# Antibody Fv variants against a DUF6922 domain-containing protein

A glutamate near the target's C-terminus stands out at this site, a negative charge on a helix that also presents valine, leucine and tryptophan. The target is a DUF6922 domain-containing protein from candidate-phyla bacteria, and the binder is an antibody Fv. All structures and binding effects described here are computed predictions, not laboratory measurements.

Target sequence: MNAKKKNGKSNKKKIAPIKFRRSLFWDVDPKTIDPKKHAAYLVERVVELGNDREARWLYHHYPRPLLRSVIKHSRVLHPSSRVLWNELLKK

Starting Fv: VH: QVQLVQSGAEVKKPGASVKVSCKASGYTSSKSIVHWVRQAPGQGLEWMGRIITFIGYTKYAPRLQDRVTMTRDTSTSTVYMELSSLRSEDTAVYYCARTVFTGYNMKSYWGQGTTVTVSS VL: DVVMTQSPLSLPVTLGQPASISCKSSQSLPPKDGFILLNWFQQRPGQSPRRLIYEASKRDSGVPDRFSGSGSGTDFTLKISRVEAEDVGVYYCMQEQQDPHTFGQGTRLEIK

Structure prediction before any mutation:
Amino acid sequence: MNAKKKNGKSNKKKIAPIKFRRSLFWDVDPKTIDPKKHAAYLVERVVELGNDREARWLYHHYPRPLLRSVIKHSRVLHPSSRVLWNELLKK
Amino acid sequence: QVQLVQSGAEVKKPGASVKVSCKASGYTSSKSIVHWVRQAPGQGLEWMGRIITFIGYTKYAPRLQDRVTMTRDTSTSTVYMELSSLRSEDTAVYYCARTVFTGYNMKSYWGQGTTVTVSS
Amino acid sequence: DVVMTQSPLSLPVTLGQPASISCKSSQSLPPKDGFILLNWFQQRPGQSPRRLIYEASKRDSGVPDRFSGSGSGTDFTLKISRVEAEDVGVYYCMQEQQDPHTFGQGTRLEIK
Repeated sequence: MNAKKKNGKSNKKKIAPIKFRRSLFWDVDPKTIDPKKHAAYLVERVVELGNDREARWLYHHYPRPLLRSVIKHSRVLHPSSRVLWNELLKK
Repeated sequence: QVQLVQSGAEVKKPGASVKVSCKASGYTSSKSIVHWVRQAPGQGLEWMGRIITFIGYTKYAPRLQDRVTMTRDTSTSTVYMELSSLRSEDTAVYYCARTVFTGYNMKSYWGQGTTVTVSS
Repeated sequence: DVVMTQSPLSLPVTLGQPASISCKSSQSLPPKDGFILLNWFQQRPGQSPRRLIYEASKRDSGVPDRFSGSGSGTDFTLKISRVEAEDVGVYYCMQEQQDPHTFGQGTRLEIK
């Protein structure tokens, strides 16, 4: 393994689990959301509607390529959200 | 109504540092990007760098990156720009420019400018 | 760095007549995630700059519709359909595509 991150040990930054506000997920039970399985959905919702704490968590939790891809292909994000996060995610 | 109020004019000697503040009045959201732009007397605009306020992420113009530091205090809606090892060429008006991201719109606000004079 | 070149640098205009300012970038500014990151600013005498146009062609809030932006690739244009006395000042294009963000040299618009 030649990654800066070594599997099962020193390589991935550990981010504390976050408790999302219920108002962020008025259409579903927040407890049913799996950040791994529902990454695109969670990224869209937090980018569009998240508070500062939720946005900081998102920025540190997912790989940049995933964040860029979701933002690029989303059909629900407002233009202001795209501009802000594209600037934040510049290579 | 949102206004950006910058700290007052400064006169500095070569080799000193200056720290300019930029406070947003009437605005509480930290979802913004603040740019610092300077303008030497009779000259155009030079981008110095930016800070993305909710996370504190900064990027600086390469020409200045060894001398510039940008920070923020989200509780007071204030950002700071510090420039060290001042030279006479740093004499300029320093502007903060804030883009606030709200729903469908992006609103742009500029501070009044802070004159920094570097003289021996 | 991306060099932004404006022309003309000095633009005397008769009141009520159109004005056009060119901005050329040293590198193409293709849409990034659907956006051309090219802006236009106005600086009236003794004032801070004000953004007029973002994303090459979108007017900022409160900007009169006599201002319009266009262009793509390396060539961008700011147009004022009918110049008013309040339009006196210096106009700058600026690209945000690449860091560092860079401004054109400015175009001074004056009334003849």

Numbering is sequential along each chain and follows no antibody scheme. In the starting model, that glutamate, target Glu87, forms a salt bridge with heavy-chain Arg50, while heavy-chain Phe54 and Phe101 both rest against nearby target Leu84. Each candidate is compared with the parent sequence, meaning the best design so far.

## Glutamate in place of heavy-chain Phe54

With glutamate in place of Phe54 in CDR-H2, predicted affinity is far lower. The phenylalanine lies against target Asp52, Ala55, Leu84 and Trp85, with a backbone hydrogen bond to target Arg56. The candidate cannot be placed reliably on the target. A carboxylate probably suits this spot poorly, since it would have to shed water among nonpolar groups and beside another acid. Phe54 stays.

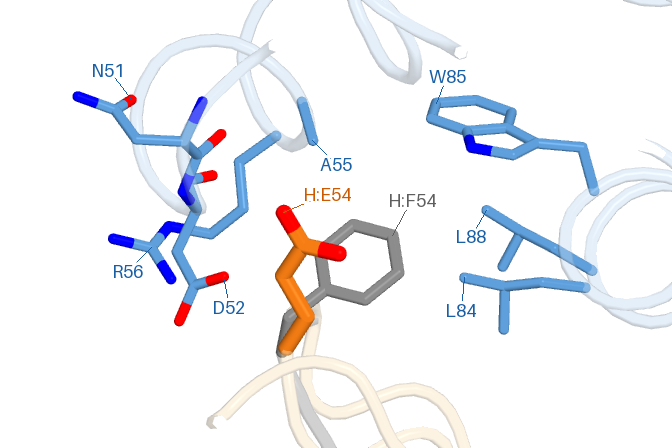
Glutamate (orange) in place of heavy-chain Phe54 (gray), laid onto the parent's pose, with target residues including Asp52, Leu84 and Trp85 in blue. In every panel, a dashed line is a polar contact in that particular model; the text follows the consensus of the predictions, so the two can differ.

## Leucine in place of heavy-chain Lys31, threonine in place of heavy-chain Gly103

Leucine in place of Lys31 in CDR-H1, together with threonine in place of Gly103 in CDR-H3, makes the modelled interaction much weaker. In the parent, the lysine hydrogen-bonds to the backbone of target Gly50, and the glycine has a backbone hydrogen bond with target Ser80. No dependable complex emerges for the candidate, and the effects of the two mutations cannot be separated. Neither is kept.

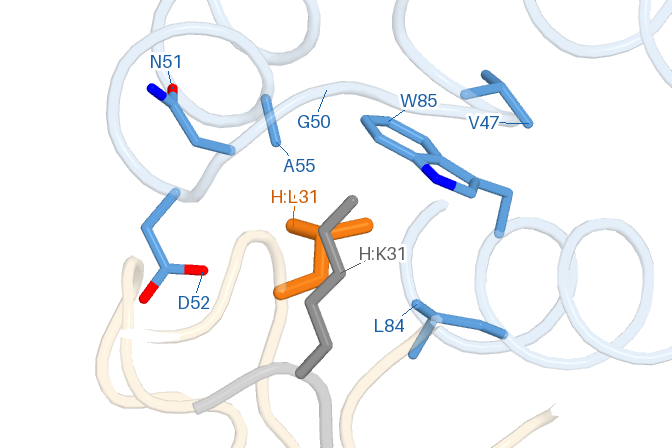
Leucine in place of heavy-chain Lys31, with target Gly50, Asp52 and Leu84.

## Valine in place of heavy-chain Ile55

Predicted affinity is higher with valine in place of Ile55. The isoleucine, in CDR-H2, touches target Arg56, Tyr59 and Leu88, whereas valine keeps Arg56 and Tyr59 but no longer reaches Leu88. A lost contact does not itself explain a gain, though a smaller side chain may let the loop settle more comfortably. This candidate becomes the parent sequence.

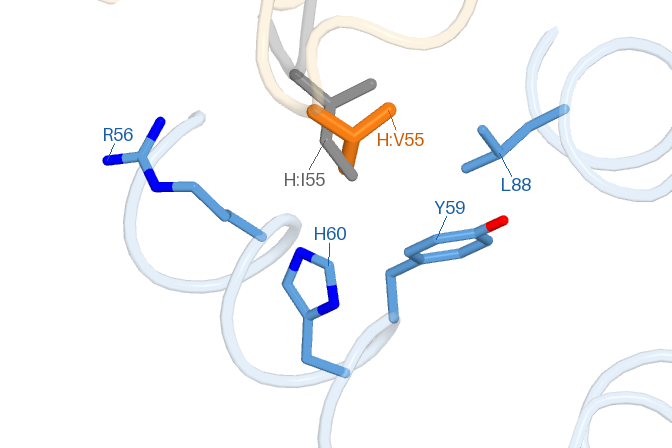
Valine in place of heavy-chain Ile55, with target Arg56, Tyr59 and Leu88.

## Glutamate in place of light-chain Asp99

Glutamate in place of Asp99 in CDR-L3 leaves predicted affinity about the same. Aspartate forms a salt bridge with target Lys90 while sitting near the like charge of target Glu87. The longer acid loses the bridge and remains near Glu87. Heavy-chain Phe54 also trades target Trp85 and Leu88 for Asn51, and heavy-chain Val55 leaves target Tyr59. The contacts do not explain why these losses cost so little. Asp99 is retained.

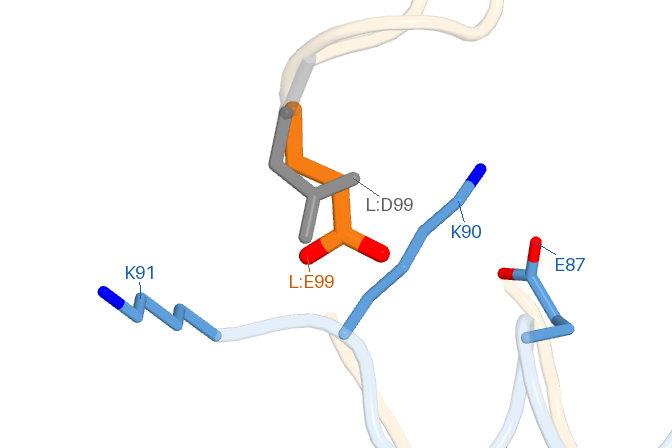
Glutamate in place of light-chain Asp99, with the parent laid onto the new pose beside target Glu87, Lys90 and Lys91.

## Tyrosine in place of heavy-chain Val55

The modelled interaction gets far weaker with tyrosine in place of Val55. Valine fits against target Arg56 and Tyr59, but the tyrosine candidate has no trustworthy bound position. Since valine also outperforms isoleucine, limited room is a reasonable inference. The parent sequence keeps valine.

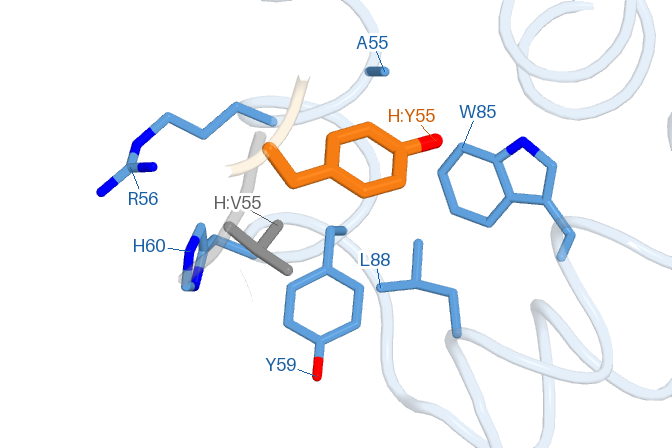
Tyrosine in place of heavy-chain Val55, with target Arg56, Tyr59, His60 and Leu88.

## Glutamate in place of heavy-chain Lys31

Putting glutamate in place of Lys31 sharply lowers predicted affinity. In this parent, the lysine bonds to the backbone of target Gly50 and leans on target Leu84; after the mutation, the binding geometry is uncertain. Glutamate cannot donate a hydrogen bond to a backbone carbonyl, and it would bring negative charge near target Asp52. The earlier leucine also lacks a side-chain donor, so that loss may contribute to both results. Lys31 stays.

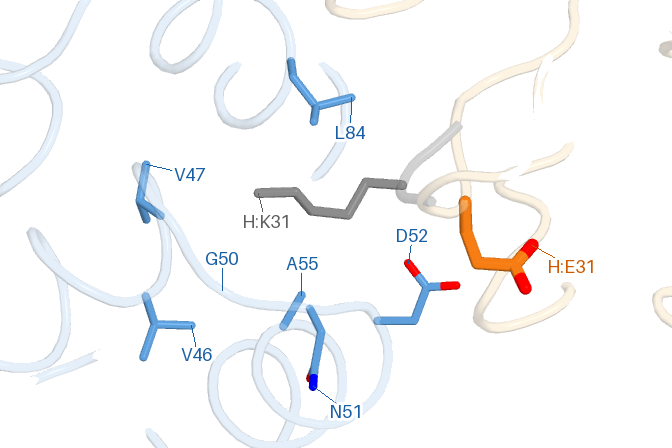
Glutamate in place of heavy-chain Lys31, with target Gly50, Asp52 and Leu84.

## Leucine in place of heavy-chain Phe101

With leucine in place of Phe101 in CDR-H3, the modelled interaction is much weaker. The ring covers target Ser80, Val83 and Leu84 along a helix face, and the leucine candidate yields no reliable arrangement. Being nonpolar is apparently not enough here, which suggests that the broad, flat surface of a ring matters. The mutation is dropped.

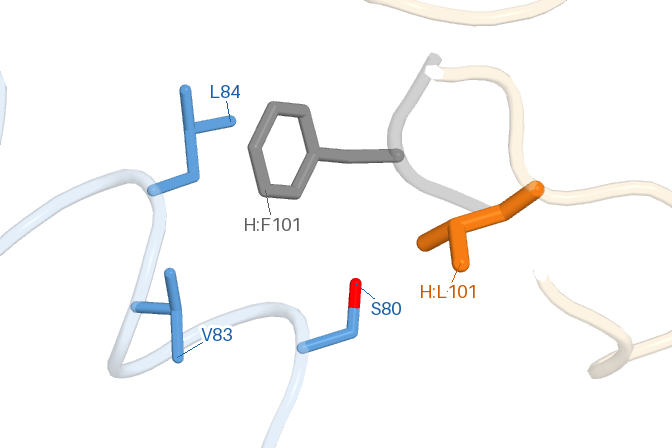
Leucine in place of heavy-chain Phe101, laid onto the parent's pose beside target Ser80, Val83 and Leu84.

## Arginine in place of heavy-chain Gly103

Arginine in place of Gly103 makes the modelled interaction stronger. In this parent, glycine only grazes target His78 and Ser80. Arginine extends along target Glu48, Leu49 and His78, forming a salt bridge with Glu48. Both it and neighbouring heavy-chain Thr102 gain backbone hydrogen bonds with target Ser80. The long, positive side chain probably helps by reaching surface that glycine leaves unused. Arg103 joins Val55 in the parent sequence.

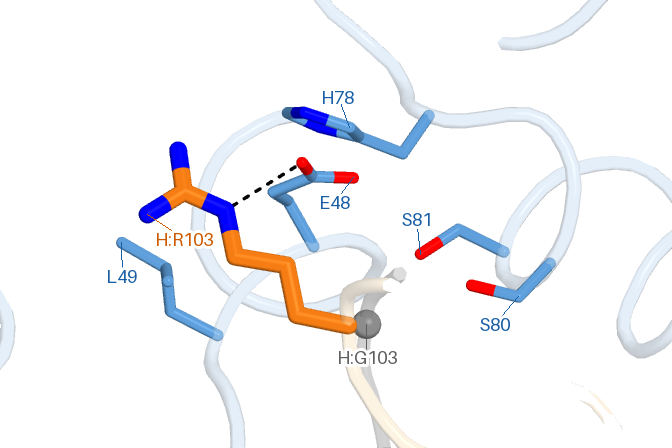
Arginine in place of heavy-chain Gly103, with target Glu48, Leu49, His78 and Ser80.

## Tyrosine in place of light-chain Asp33

Predicted affinity is essentially unchanged with tyrosine in place of Asp33 in CDR-L1. The aspartate hydrogen-bonds to target Asn86, while the ring instead lies against target Lys72, Arg82 and Asn86. Heavy-chain Ile52 also picks up contact with target Glu87. The added packing may simply offset the lost bond, and Asp33 remains.

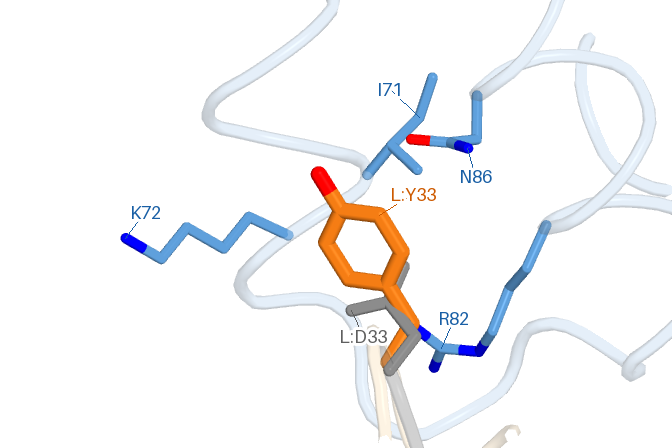
Tyrosine in place of light-chain Asp33, with target Lys72, Arg82 and Asn86.

## Asparagine in place of heavy-chain Tyr57, leucine in place of light-chain Phe35

Combining asparagine in place of Tyr57 in CDR-H2 with leucine in place of Phe35 in CDR-L1 gives higher predicted affinity. Asparagine preserves the contact with target Leu88 and adds a hydrogen bond to target Tyr59. Leucine meets target Pro79 and Arg82, as phenylalanine does.

Around target Glu87, heavy-chain Arg50 and Ile52 gain packing and light-chain His101 gains a hydrogen bond. Arg50 is also no longer close to the like charge of target Lys90. The smaller side chains may allow a better fit along this helix, but neither mutation can take the credit alone. Both enter the parent sequence.

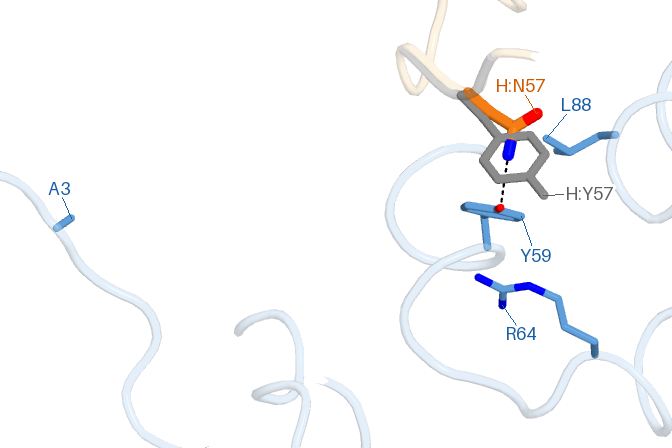
Asparagine in place of heavy-chain Tyr57, with target Tyr59, Arg64 and Leu88.

## Asparagine in place of light-chain Asp99

The modelled interaction holds steady with asparagine in place of Asp99. The neutral amide only brushes target Glu87 and Lys90, giving up both the repulsion from the former and the salt bridge with the latter. These effects could cancel, although the similar result with glutamate suggests that the position has little influence. The parent sequence is unchanged.

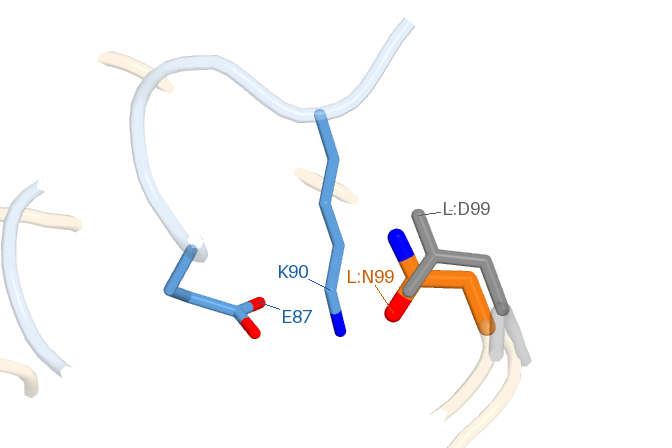
Asparagine in place of light-chain Asp99, with target Glu87 and Lys90.

## Lysine in place of heavy-chain Arg103

Lysine in place of Arg103 gives about the same predicted affinity. It keeps the packing against target Glu48 and Leu49 and the backbone hydrogen bond with target Ser80. It also touches target His78, but lacks the salt bridge to Glu48. Reach, perhaps helped by positive charge, therefore seems more important than that particular ion pair. Arginine stays.

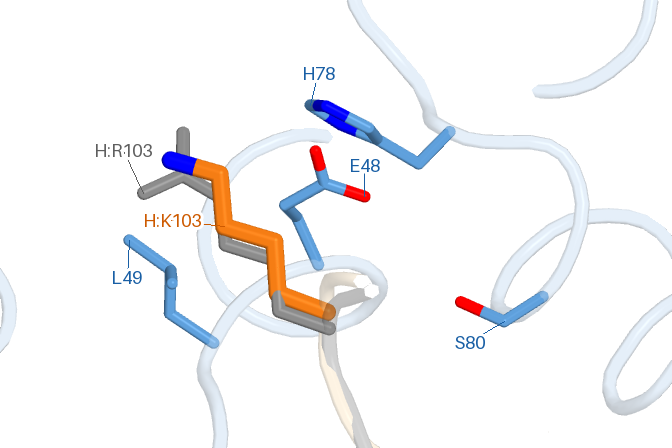
Lysine in place of heavy-chain Arg103, with target Glu48, Leu49, His78 and Ser80.

## Threonine in place of heavy-chain Ser30, tyrosine in place of heavy-chain Phe101

With threonine in place of Ser30 in CDR-H1 and tyrosine in place of Phe101, predicted affinity hardly moves. Serine's backbone hydrogen bond with target Asp52 gives way to a glancing contact, while tyrosine covers target Ser80, Val83 and Leu84 just as phenylalanine does. Although the mutations come together, the contrast with leucine supports an aromatic preference at heavy-chain position 101. Neither is carried forward.

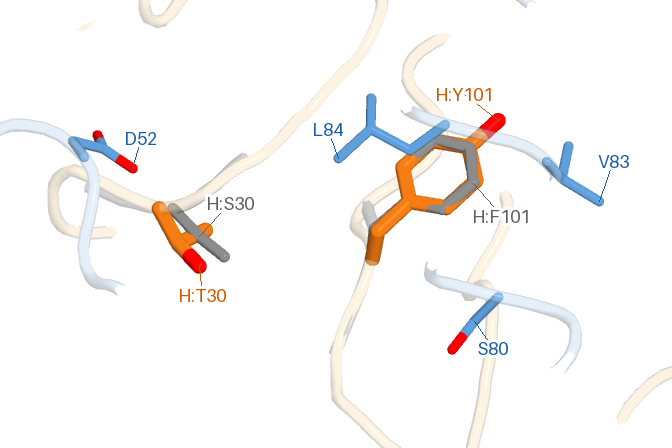
Tyrosine in place of heavy-chain Phe101 and threonine in place of heavy-chain Ser30, with target Asp52, Ser80, Val83 and Leu84.

## Asparagine in place of heavy-chain Ser29, glutamate in place of heavy-chain Asn105

Asparagine in place of Ser29 in CDR-H1, paired with glutamate in place of Asn105 in CDR-H3, leaves the modelled interaction much as it is. Position 29 goes from skimming target Asp52 to resting against it, and position 105 stays at the fringe of target Ser80. Heavy-chain Lys31 gains contact with target Asn51 but loses its backbone hydrogen bond with target Asp52. These look like minor exchanges at the rim, and neither mutation is kept.

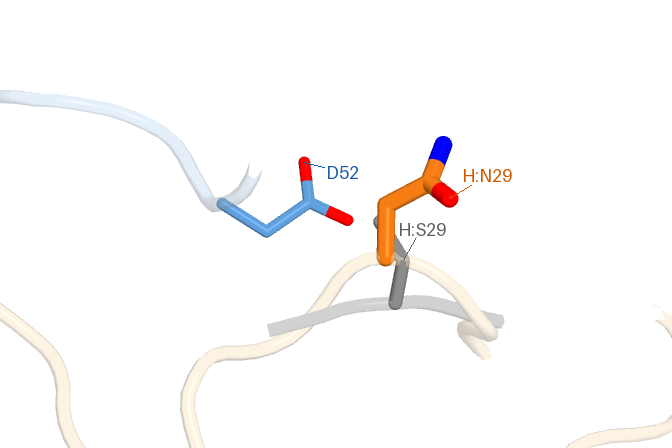
Asparagine in place of heavy-chain Ser29, with target Asp52.

## Lysine in place of heavy-chain Ser30

Predicted affinity stays level with lysine in place of Ser30. Serine has a backbone hydrogen bond with target Asp52, whereas lysine finds no consistent partner despite its complementary charge. Heavy-chain Lys31 also swaps its backbone bond with Asp52 for packing. The new lysine may remain in solvent, as flexible surface charges often do. Ser30 is retained.

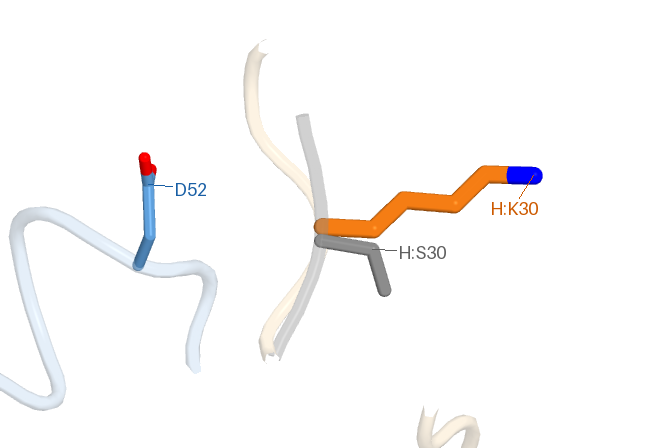
Lysine in place of heavy-chain Ser30, with target Asp52.

## Leucine in place of heavy-chain Phe54

Leucine in place of Phe54 produces a modelled interaction of similar strength. It retains the contacts with target Asp52, Ala55 and Arg56, including the backbone hydrogen bond, but loses target Leu84, Trp85 and Leu88.

The surroundings adjust too. Heavy-chain Ser30 bonds to target Arg56, heavy-chain Lys59 rests against target Lys90, and light-chain Asp33 meets target Arg82. Meanwhile, heavy-chain Lys31 and Asn57 lose their bonds to target Asp52 and Tyr59, respectively, and heavy-chain Val55 leaves target Arg56. Set beside the glutamate result, this suggests that nonpolar character matters more here than a ring. Phe54 stays.

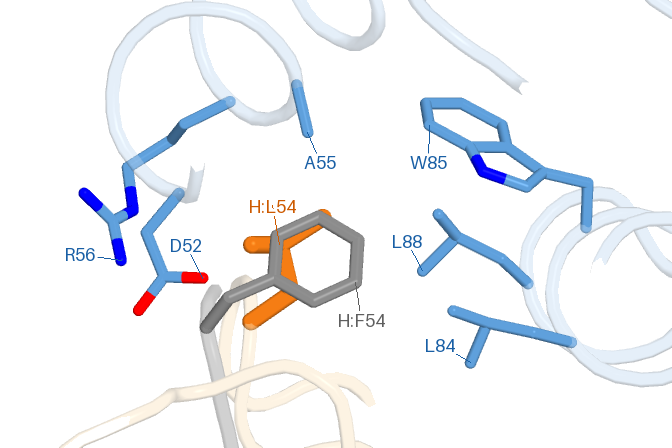
Leucine in place of heavy-chain Phe54, with target Asp52, Ala55, Arg56, Leu84, Trp85 and Leu88.

## The resulting design and the target's preferences

The best design overall carries heavy-chain Val55, Asn57 and Arg103 with light-chain Leu35. Its predicted affinity is far higher than that of the starting Fv, and its interface is modelled with confidence.

Final Fv: VH: QVQLVQSGAEVKKPGASVKVSCKASGYTSSKSIVHWVRQAPGQGLEWMGRIITFVGNTKYAPRLQDRVTMTRDTSTSTVYMELSSLRSEDTAVYYCARTVFTRYNMKSYWGQGTTVTVSS VL: DVVMTQSPLSLPVTLGQPASISCKSSQSLPPKDGLILLNWFQQRPGQSPRRLIYEASKRDSGVPDRFSGSGSGTDFTLKISRVEAEDVGVYYCMQEQQDPHTFGQGTRLEIK

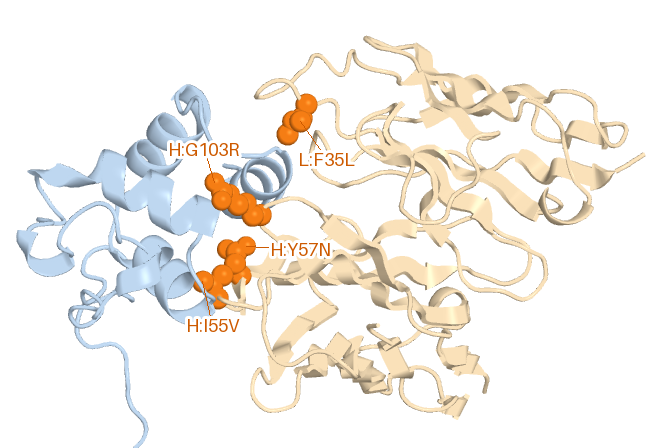
The whole final complex, with the target in pale blue, the binder in pale orange and side chains that differ from the start as orange spheres.

The predictions favor an interface carried mainly by the heavy chain. On that chain, they favor an aromatic ring at 101 over target Ser80, Val83 and Leu84, a nonpolar side chain at 54, a compact one at 55, and lysine at 31 to bond with the backbone of target Gly50. Heavy-chain position 103 does well with a long, positive side chain reaching target Glu48 and Leu49. Heavy-chain Asn57 and light-chain Leu35 are favored as a pair. Target Glu87 is held by heavy-chain Ile33, Arg50 and Ile52 and light-chain His101, though no candidate varies these.

The mutations tried at heavy-chain 29, 30 and 105 and light-chain 33 and 99 make little predicted difference. What the predictions argue against, all on the heavy chain, is an acid at 31 or 54, a bulky ring at 55, and giving up the ring at 101.